The target is a DUF2203 family protein from Chloroflexota.

Target sequence (residues named without a prefix): MQTPRFSFMEPMMKYFTVEEANALLPKLEPIMKQLLDRRARASRLAQQMGDVLSDLRSNVGGPELSTLTQDFAAIERMIYKIQAHGVVIKDVNAGLLDFLSQRNGRDVYLCWKYGEEKIEYYHELHTGFAGRQHVE

Starting antibody Fv (heavy chain H: and light chain L:, each numbered sequentially): VH: EVQLVESGGGLVQPGGSLRLSCAASGFIVSLYTMHWVRQAPGKGLEWVASIALYSSKISYADSVKGRFTISADTSKNTAYLQMNSLRAEDTAVYYCARDDILTAPYSLDYWGQGTLVTVSS VL: DIQMTQSPSSLSASVGDRVTITCRASQSILDYLAWYQQKPGKAPKLLIYSANSLQSGVPSRFSGSRSGTDFTLTISSLQPEDFATYYCQQSYNYYLNPFTFGQGTKVEIK

In silico complex, binder last:
Amino acid sequence: MQTPRFSFMEPMMKYFTVEEANALLPKLEPIMKQLLDRRARASRLAQQMGDVLSDLRSNVGGPELSTLTQDFAAIERMIYKIQAHGVVIKDVNAGLLDFLSQRNGRDVYLCWKYGEEKIEYYHELHTGFAGRQHVE
Amino acid sequence: EVQLVESGGGLVQPGGSLRLSCAASGFIVSLYTMHWVRQAPGKGLEWVASIALYSSKISYADSVKGRFTISADTSKNTAYLQMNSLRAEDTAVYYCARDDILTAPYSLDYWGQGTLVTVSS
Amino acid sequence: DIQMTQSPSSLSASVGDRVTITCRASQSILDYLAWYQQKPGKAPKLLIYSANSLQSGVPSRFSGSRSGTDFTLTISSLQPEDFATYYCQQSYNYYLNPFTFGQGTKVEIK
Repeated sequence: MQTPRFSFMEPMMKYFTVEEANALLPKLEPIMKQLLDRRARASRLAQQMGDVLSDLRSNVGGPELSTLTQDFAAIERMIYKIQAHGVVIKDVNAGLLDFLSQRNGRDVYLCWKYGEEKIEYYHELHTGFAGRQHVE
Repeated sequence: EVQLVESGGGLVQPGGSLRLSCAASGFIVSLYTMHWVRQAPGKGLEWVASIALYSSKISYADSVKGRFTISADTSKNTAYLQMNSLRAEDTAVYYCARDDILTAPYSLDYWGQGTLVTVSS
Repeated sequence: DIQMTQSPSSLSASVGDRVTITCRASQSILDYLAWYQQKPGKAPKLLIYSANSLQSGVPSRFSGSRSGTDFTLTISSLQPEDFATYYCQQSYNYYLNPFTFGQGTKVEIK
């Protein structure tokens, strides 16, 4: 019997009920907080360092680049962890997650933005956050 | 201002080698996933290779595995594609492109102008 | 391998027309699909990411949608600068990170 050298589960397509999606939030919320915190720091510093390289006027690197590299690696791992639950990250910057669901026989997204207590909204697959409606 | 400039293309005989460069400005190459995508004359787009130094991941299309090597040099802010054992079907314009994991992971938000590689006897 | 099948291969349209281009994935890819525009002699330009998110600087006449494994790019009112070839691209497989593109749809002047 042979086993692969790497046997990570690929993300699976999953339909969520409101209850299932809400039950997952305690796992996802802390990951999203760290992702957003690291992203904000990394984006500011990476832009600052990119501007310096474009100007070719100073030597920027060493500890700052090492810190940014660690942040980007962590961000990628956090994105993977979220996606491994079958959850769609619509906008990393805005902290938006979509959960594929069904409503009246058609596909919709249950929508959660970081900072909201629970999932209370859905939107059609084509409308995004701005078109979301209350699940009740 | 984000820019990507490819160089190193040219005419080469089958079995030959070329090294392509992708000089980046306006961002730090090692903090993004860099990709090579090629387009044969009159044909569609074909992904070739990716490198993400921040996570030590490198990937290749099956059609180039064992022949092409992607790399990046942070000190020069440049990505590279070493192409060995070139074949006629490798004839294409080669683009480098950037993948911003912070905004839209696995989408290519900036592209270079491309460099033409012609493999012909 | 995830195959992306675009239709149609080409179409003719007039300025002001509503244009729809379809891309079908050979398996579920969730929303991991991007749309690109390419003009002759130029590099591709990202239009839509994550199936329906509009890239910064892209006109709002472009939109994307998904129904299962079918993805649609819509141009609500075609402009002269929109005559180009359009490609879809999937990015679902994280471990191999293989991007596969559709074969392209050429939009021509009628």

All structures and binding effects here are computational predictions, and none is an experimental measurement.

## Trial 1: CDR-L2

What does L:S50->D do next to a target lysine?

Result: Computed binding goes down. L:S50 has a backbone hydrogen bond with the target's K90, whereas the aspartate variant cannot be placed reliably on the target. The cause is unclear, but a nearby lysine is evidently not enough to make an acid favorable. The starting design remains the incumbent, the best so far.

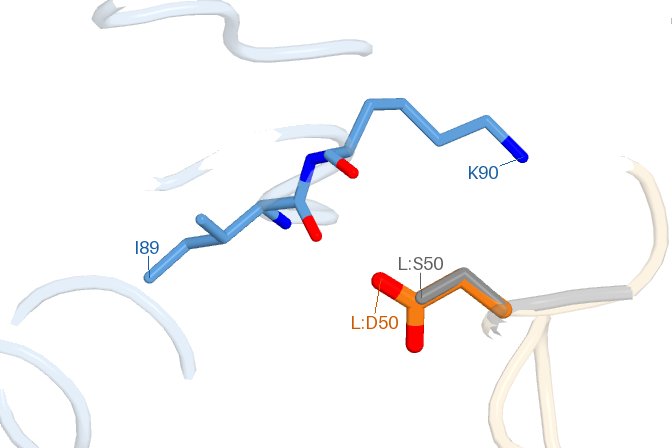
L:S50->D is overlaid on the earlier pose, with the old side chain gray, the new one orange and target residues I89 and K90 blue. These views use one predicted model apiece and draw its polar contacts as dashes; some don't hold up in repeat predictions, and the text doesn't count them.

## Trial 2: CDR-H1

How does an aromatic ring fare in place of leucine, with H:L31->F?

Result: The variant underperforms in silico and is dropped. H:L31 nestles against the target's L65, L68, T69 and F72, a mostly nonpolar helical surface. With phenylalanine, no dependable binding arrangement emerges. Both side chains are hydrophobic, so the likely difficulty is the ring's size or flat shape.

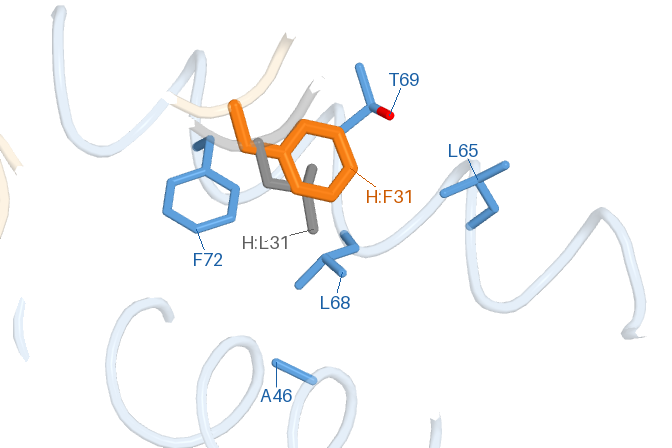
H:L31->F is shown with target residues A46, L65, L68, T69 and F72.

## Trial 3: CDR-H1 and CDR-L1

What if H:L31->F comes together with L:L30->M?

Result: Predicted affinity is lower than the incumbent's. L:L30 only grazes the target's M13 and V88, and the variant's placement is too uncertain to tell whether flexible methionine reaches further. Phenylalanine was already unfavorable alone, so the methionine's own effect remains unknown. Neither is kept.

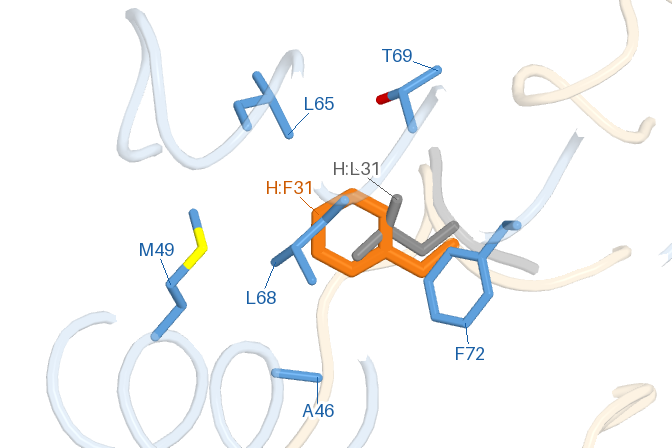
H:L31->F appears among target residues A46, M49, L65, L68, T69 and F72.

## Trial 4: CDR-H1 and CDR-L2

What follows from pairing H:L31->Q with L:N52->Y?

Result: Predicted binding is reduced, and the incumbent stays. Glutamine brings a polar amide to the leucine's nonpolar patch, while tyrosine replaces an asparagine that hydrogen bonds to the target's K90 and the backbone of L125. Either could be costly, and the modelled complex is too uncertain to separate them.

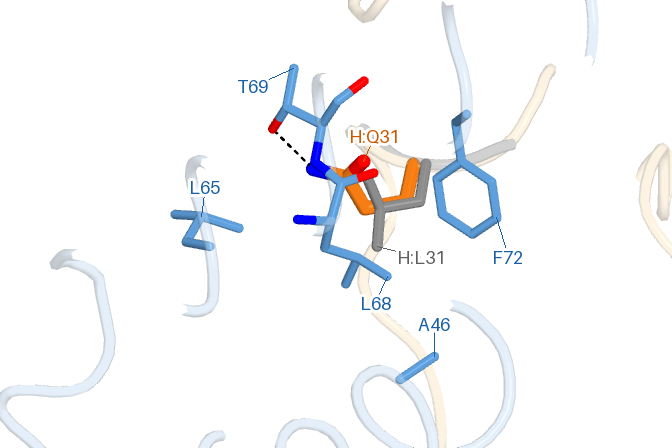
H:L31->Q is drawn beside target residues A46, L65, L68, T69 and F72.

## Trial 5: CDR-L1

How much changes when L:D31->S removes a negative charge?

Result: Predicted binding is essentially unchanged. L:D31 forms a salt bridge with the target's K90, rests against V88 and Y109, and hydrogen bonds to Y109. Serine retains only the V88 contact and the hydrogen bond. Elsewhere, L:Y95 gains a hydrogen bond to E76 and loses its packing against F8. The salt bridge may be worth little, or these changes may offset each other. The incumbent keeps its aspartate.

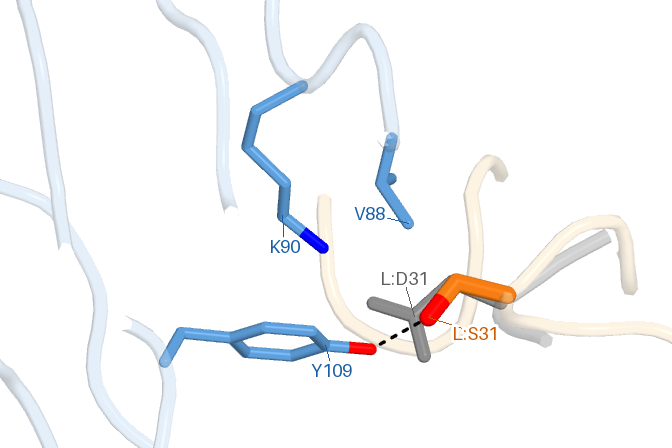
L:D31->S is shown with target residues V88, K90 and Y109.

## Trial 6: CDR-H1 and CDR-L3

What is the effect of H:I28->V together with L:Y94->R?

Result: Computed binding goes up, and this variant becomes the incumbent. H:I28 lay against the target's M49 and L53, and the shorter valine keeps only M49. At L:94, the tyrosine's packing and hydrogen bond with Q83 give way to an arginine salt bridge with E76. L:Y95 also gains a hydrogen bond to E76, while L:N52 loses its bond to the L125 backbone. Fuller engagement of E76 is a plausible explanation, though neither substitution is tested alone.

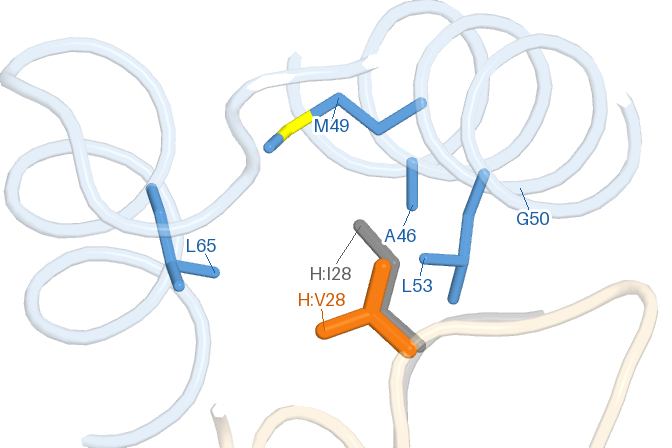
H:I28->V is seen with target residues A46, M49, G50, L53 and L65.

## Trial 7: CDR-H1 and CDR-H2

How does the design respond to H:G26->L and H:Y54->D?

Result: Predicted affinity is much lower, and both are discarded. In the incumbent, H:G26 makes a backbone hydrogen bond with the target's S54, and H:Y54 lies against F72 and E76. The variant has no trustworthy placement. Leucine might restrict a backbone that glycine leaves flexible, while aspartate removes an aromatic surface and could repel E76.

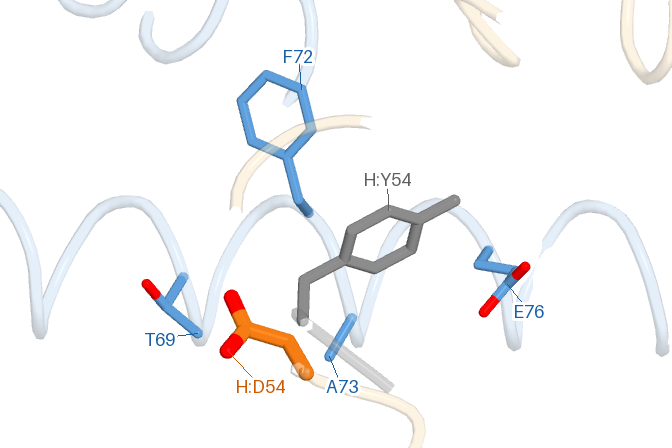
H:Y54->D is superimposed on the earlier pose beside target residues T69, F72, A73 and E76.

## Trial 8: CDR-H3

What happens when H:L102->D puts a charge in this loop?

Result: Computed binding goes down sharply, so the leucine stays. H:L102 fits among the target's R39, A42, S43, F72 and I75, with a backbone hydrogen bond to R39. The aspartate variant finds no convincing position. Although R39 is positive, the site probably depends on nonpolar packing, and stripping water from a carboxylate to bury it is expensive.

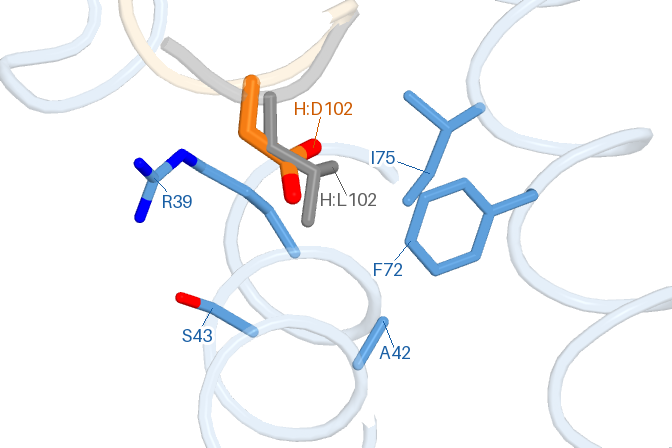
H:L102->D is laid over the earlier pose with target residues R39, A42, S43, F72 and I75.

## Trial 9: CDR-H3 neighbors

What about H:I101->F and H:L102->I, which keep both positions hydrophobic?

Result: The pair underperforms in silico by a wide margin and is set aside. The incumbent's H:I101 contacts the target's F72, I75 and E76, beside the site filled by H:L102. The variant's contacts cannot be read reliably. Phenylalanine adds bulk and isoleucine moves a branch nearer the backbone, so shape appears to matter at one or both positions.

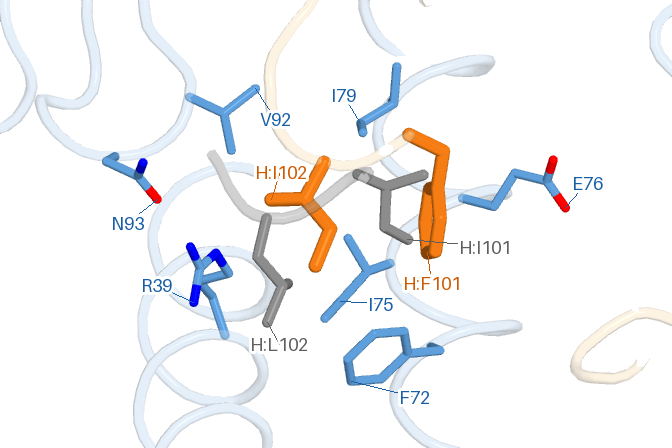
H:I101->F and H:L102->I are shown with target residues including R39, F72, I75, E76 and I79.

## Trial 10: CDR-H2 and CDR-H3

Where do two conservative substitutions, H:K57->R and H:Y106->F, take the design?

Result: Predicted binding is improved, and both enter the incumbent. H:K57 scarcely reached the target's E76, but arginine forms a salt bridge with it. H:Y106 only brushed I79 and Q83, whereas phenylalanine, lacking the hydroxyl, settles against I79. H:I101 gains packing on I79 too. The benefit could come from the charge pair, the nonpolar contacts or both.

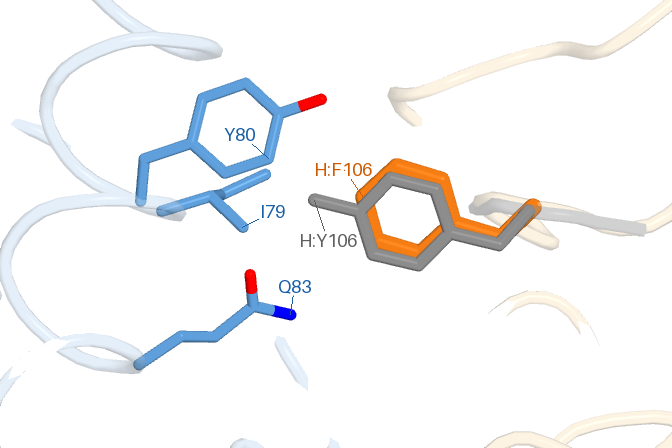
H:Y106->F appears beside target residues I79, Y80 and Q83.

## Trial 11: CDR-H2 and CDR-L1

What comes of another arginine near the target's E76, H:S55->R, along with L:L30->I?

Result: Predicted binding is greatly reduced, and the incumbent stands. H:S55 hydrogen bonds to E76 and L:L30 leans on the target's V88, but the variant's binding mode is unresolved. Arginine may crowd the site or repel H:R57, and isoleucine may fit V88 less well. The trial cannot apportion the loss.

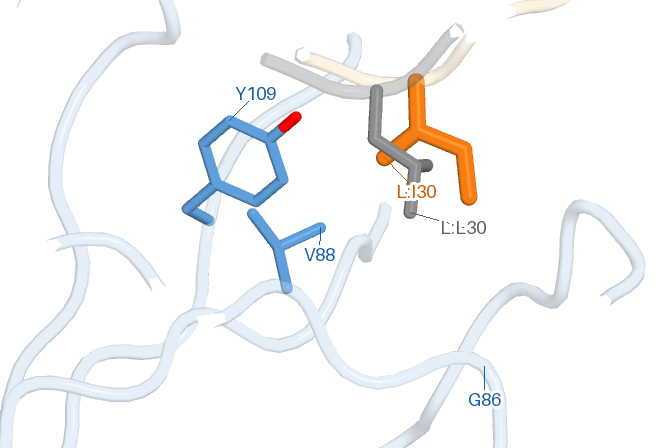
L:L30->I is drawn with target residues G86, V88 and Y109.

## Trial 12: CDR-H1

What does H:F27->L do at the edge of the interface?

Result: Predicted affinity is much higher, making this the new incumbent. Phenylalanine only skimmed the target's L53, and leucine has similarly faint contact with the target's R57 and S58. Its neighbors change more: H:G26 gains a backbone hydrogen bond to S58, while H:V28 gains a backbone-to-backbone bond with the target's R57 and packing against N59. H:I101 loses its packing on E76. The smaller residue may act indirectly, by letting the loop settle differently.

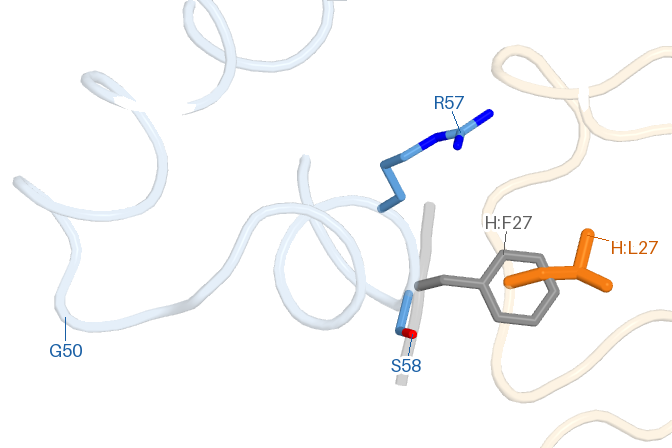
H:F27->L is shown with target residues G50, R57 and S58.

## Trial 13: CDR-H3

Does H:P105->R, replacing a rigid residue with a flexible, charged one, make a difference?

Result: It outperforms the incumbent in silico and is carried forward. Neither residue contacts the target consistently, but the binder shifts. H:V28 now meets the target's M49 and L53, and H:L31 reaches A46, while the CDR-H1 contacts just gained with target residues R57, S58 and N59 disappear. Removing proline may relax the loop, though the contacts at H:105 do not explain the gain.

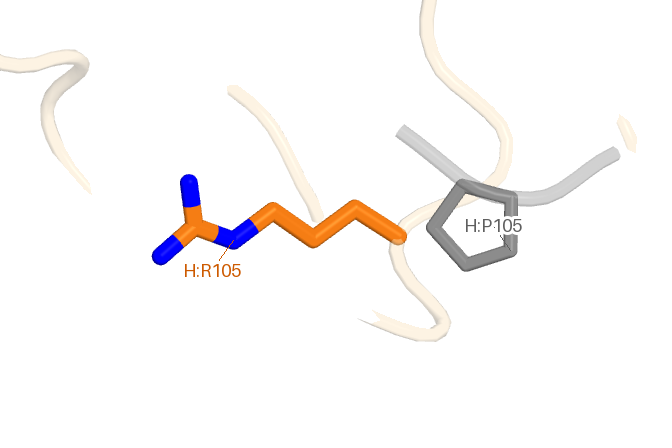
H:P105->R is shown with no target residue near enough to draw.

## Trial 14: CDR-H1 and CDR-H3

How do H:Y32->P and H:I101->V fare together?

Result: Computed binding goes down, and neither is retained. Proline loses the tyrosine's light contact with the target's A46. H:I101 sat against F72, E76 and I79, whereas valine merely grazes the last two. The binder moves: H:V28 leaves M49, L53 and L65, as H:V29 meets S43, H:L31 meets E76 and H:Y54 meets T69. The new contacts apparently fail to replace the old, and either substitution could be responsible.

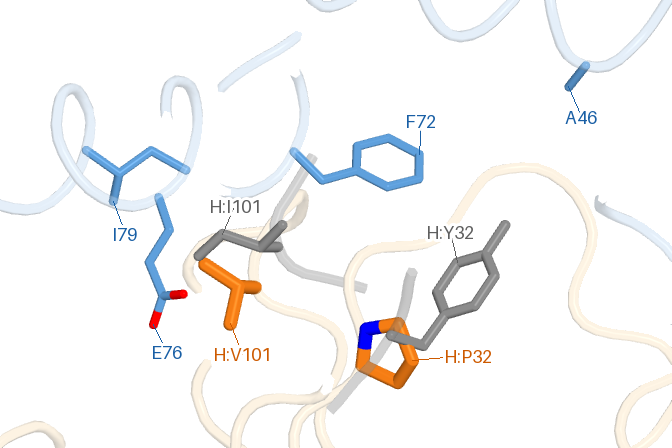
H:Y32->P and H:I101->V appear with target residues A46, F72, E76 and I79.

## Trial 15: CDR-H1

What does H:G26->L do on its own?

Result: Predicted affinity is about the same, so the incumbent keeps glycine. The backbone hydrogen bond to the target's S54 is exchanged for leucine packing against D51, and H:V28 loses contact with L65. This tolerance points to H:Y54->D as the likelier cause of the drop in trial 7, although the surrounding design has since changed.

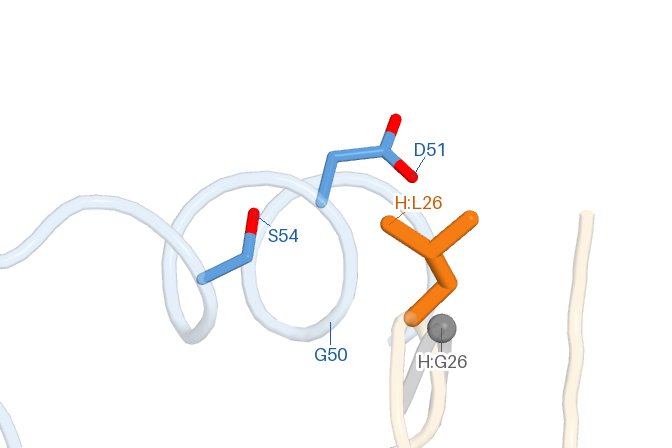
H:G26->L is seen beside target residues G50, D51 and S54.

## The resulting design

The best design comes from trial 13, with predicted binding far above that of the start. It carries H:F27->L, H:I28->V, H:K57->R, H:P105->R, H:Y106->F and L:Y94->R.

Final sequence: VH: EVQLVESGGGLVQPGGSLRLSCAASGLVVSLYTMHWVRQAPGKGLEWVASIALYSSRISYADSVKGRFTISADTSKNTAYLQMNSLRAEDTAVYYCARDDILTARFSLDYWGQGTLVTVSS VL: DIQMTQSPSSLSASVGDRVTITCRASQSILDYLAWYQQKPGKAPKLLIYSANSLQSGVPSRFSGSRSGTDFTLTISSLQPEDFATYYCQQSYNRYLNPFTFGQGTKVEIK

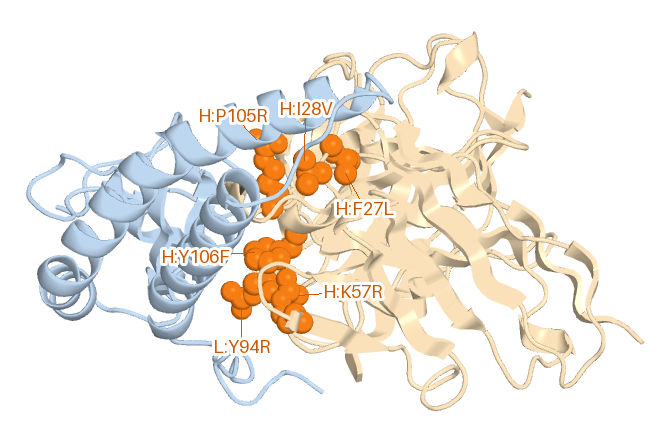
The whole final complex shows the target in pale blue and the binder in pale orange, with side chains that differ from the start as orange spheres.

## What does this target want?

The predictions favor closely fitting hydrophobic side chains around the target's F72: leucine at H:31 and H:102, isoleucine at H:101 and tyrosine at H:54. H:V28 extends this surface to M49, L53 and L65. The neighboring E76 is served by hydrogen bonds from H:Y54 and the small H:S55, and by a salt bridge from H:R57. L:R94 ends up against Q83, so its earlier bridge to E76 is not a fixed feature.

On the light chain, L:Y92 through L:L96 cover the target's F8 to P11 and reach Y80 and Q83. The polar L:D31, L:S50 and L:N52 surround K90, with serine tolerated at L:31. Away from the main contacts, the predictions favor leucine at H:27 and arginine at H:105, possibly through loop shape.

They disfavor acids at H:102 and L:50, probably also at H:54, and phenylalanine at H:31. Resizing H:I101, changing the branching of H:L102 and placing arginine at H:55 also look risky, though that evidence comes only from paired substitutions.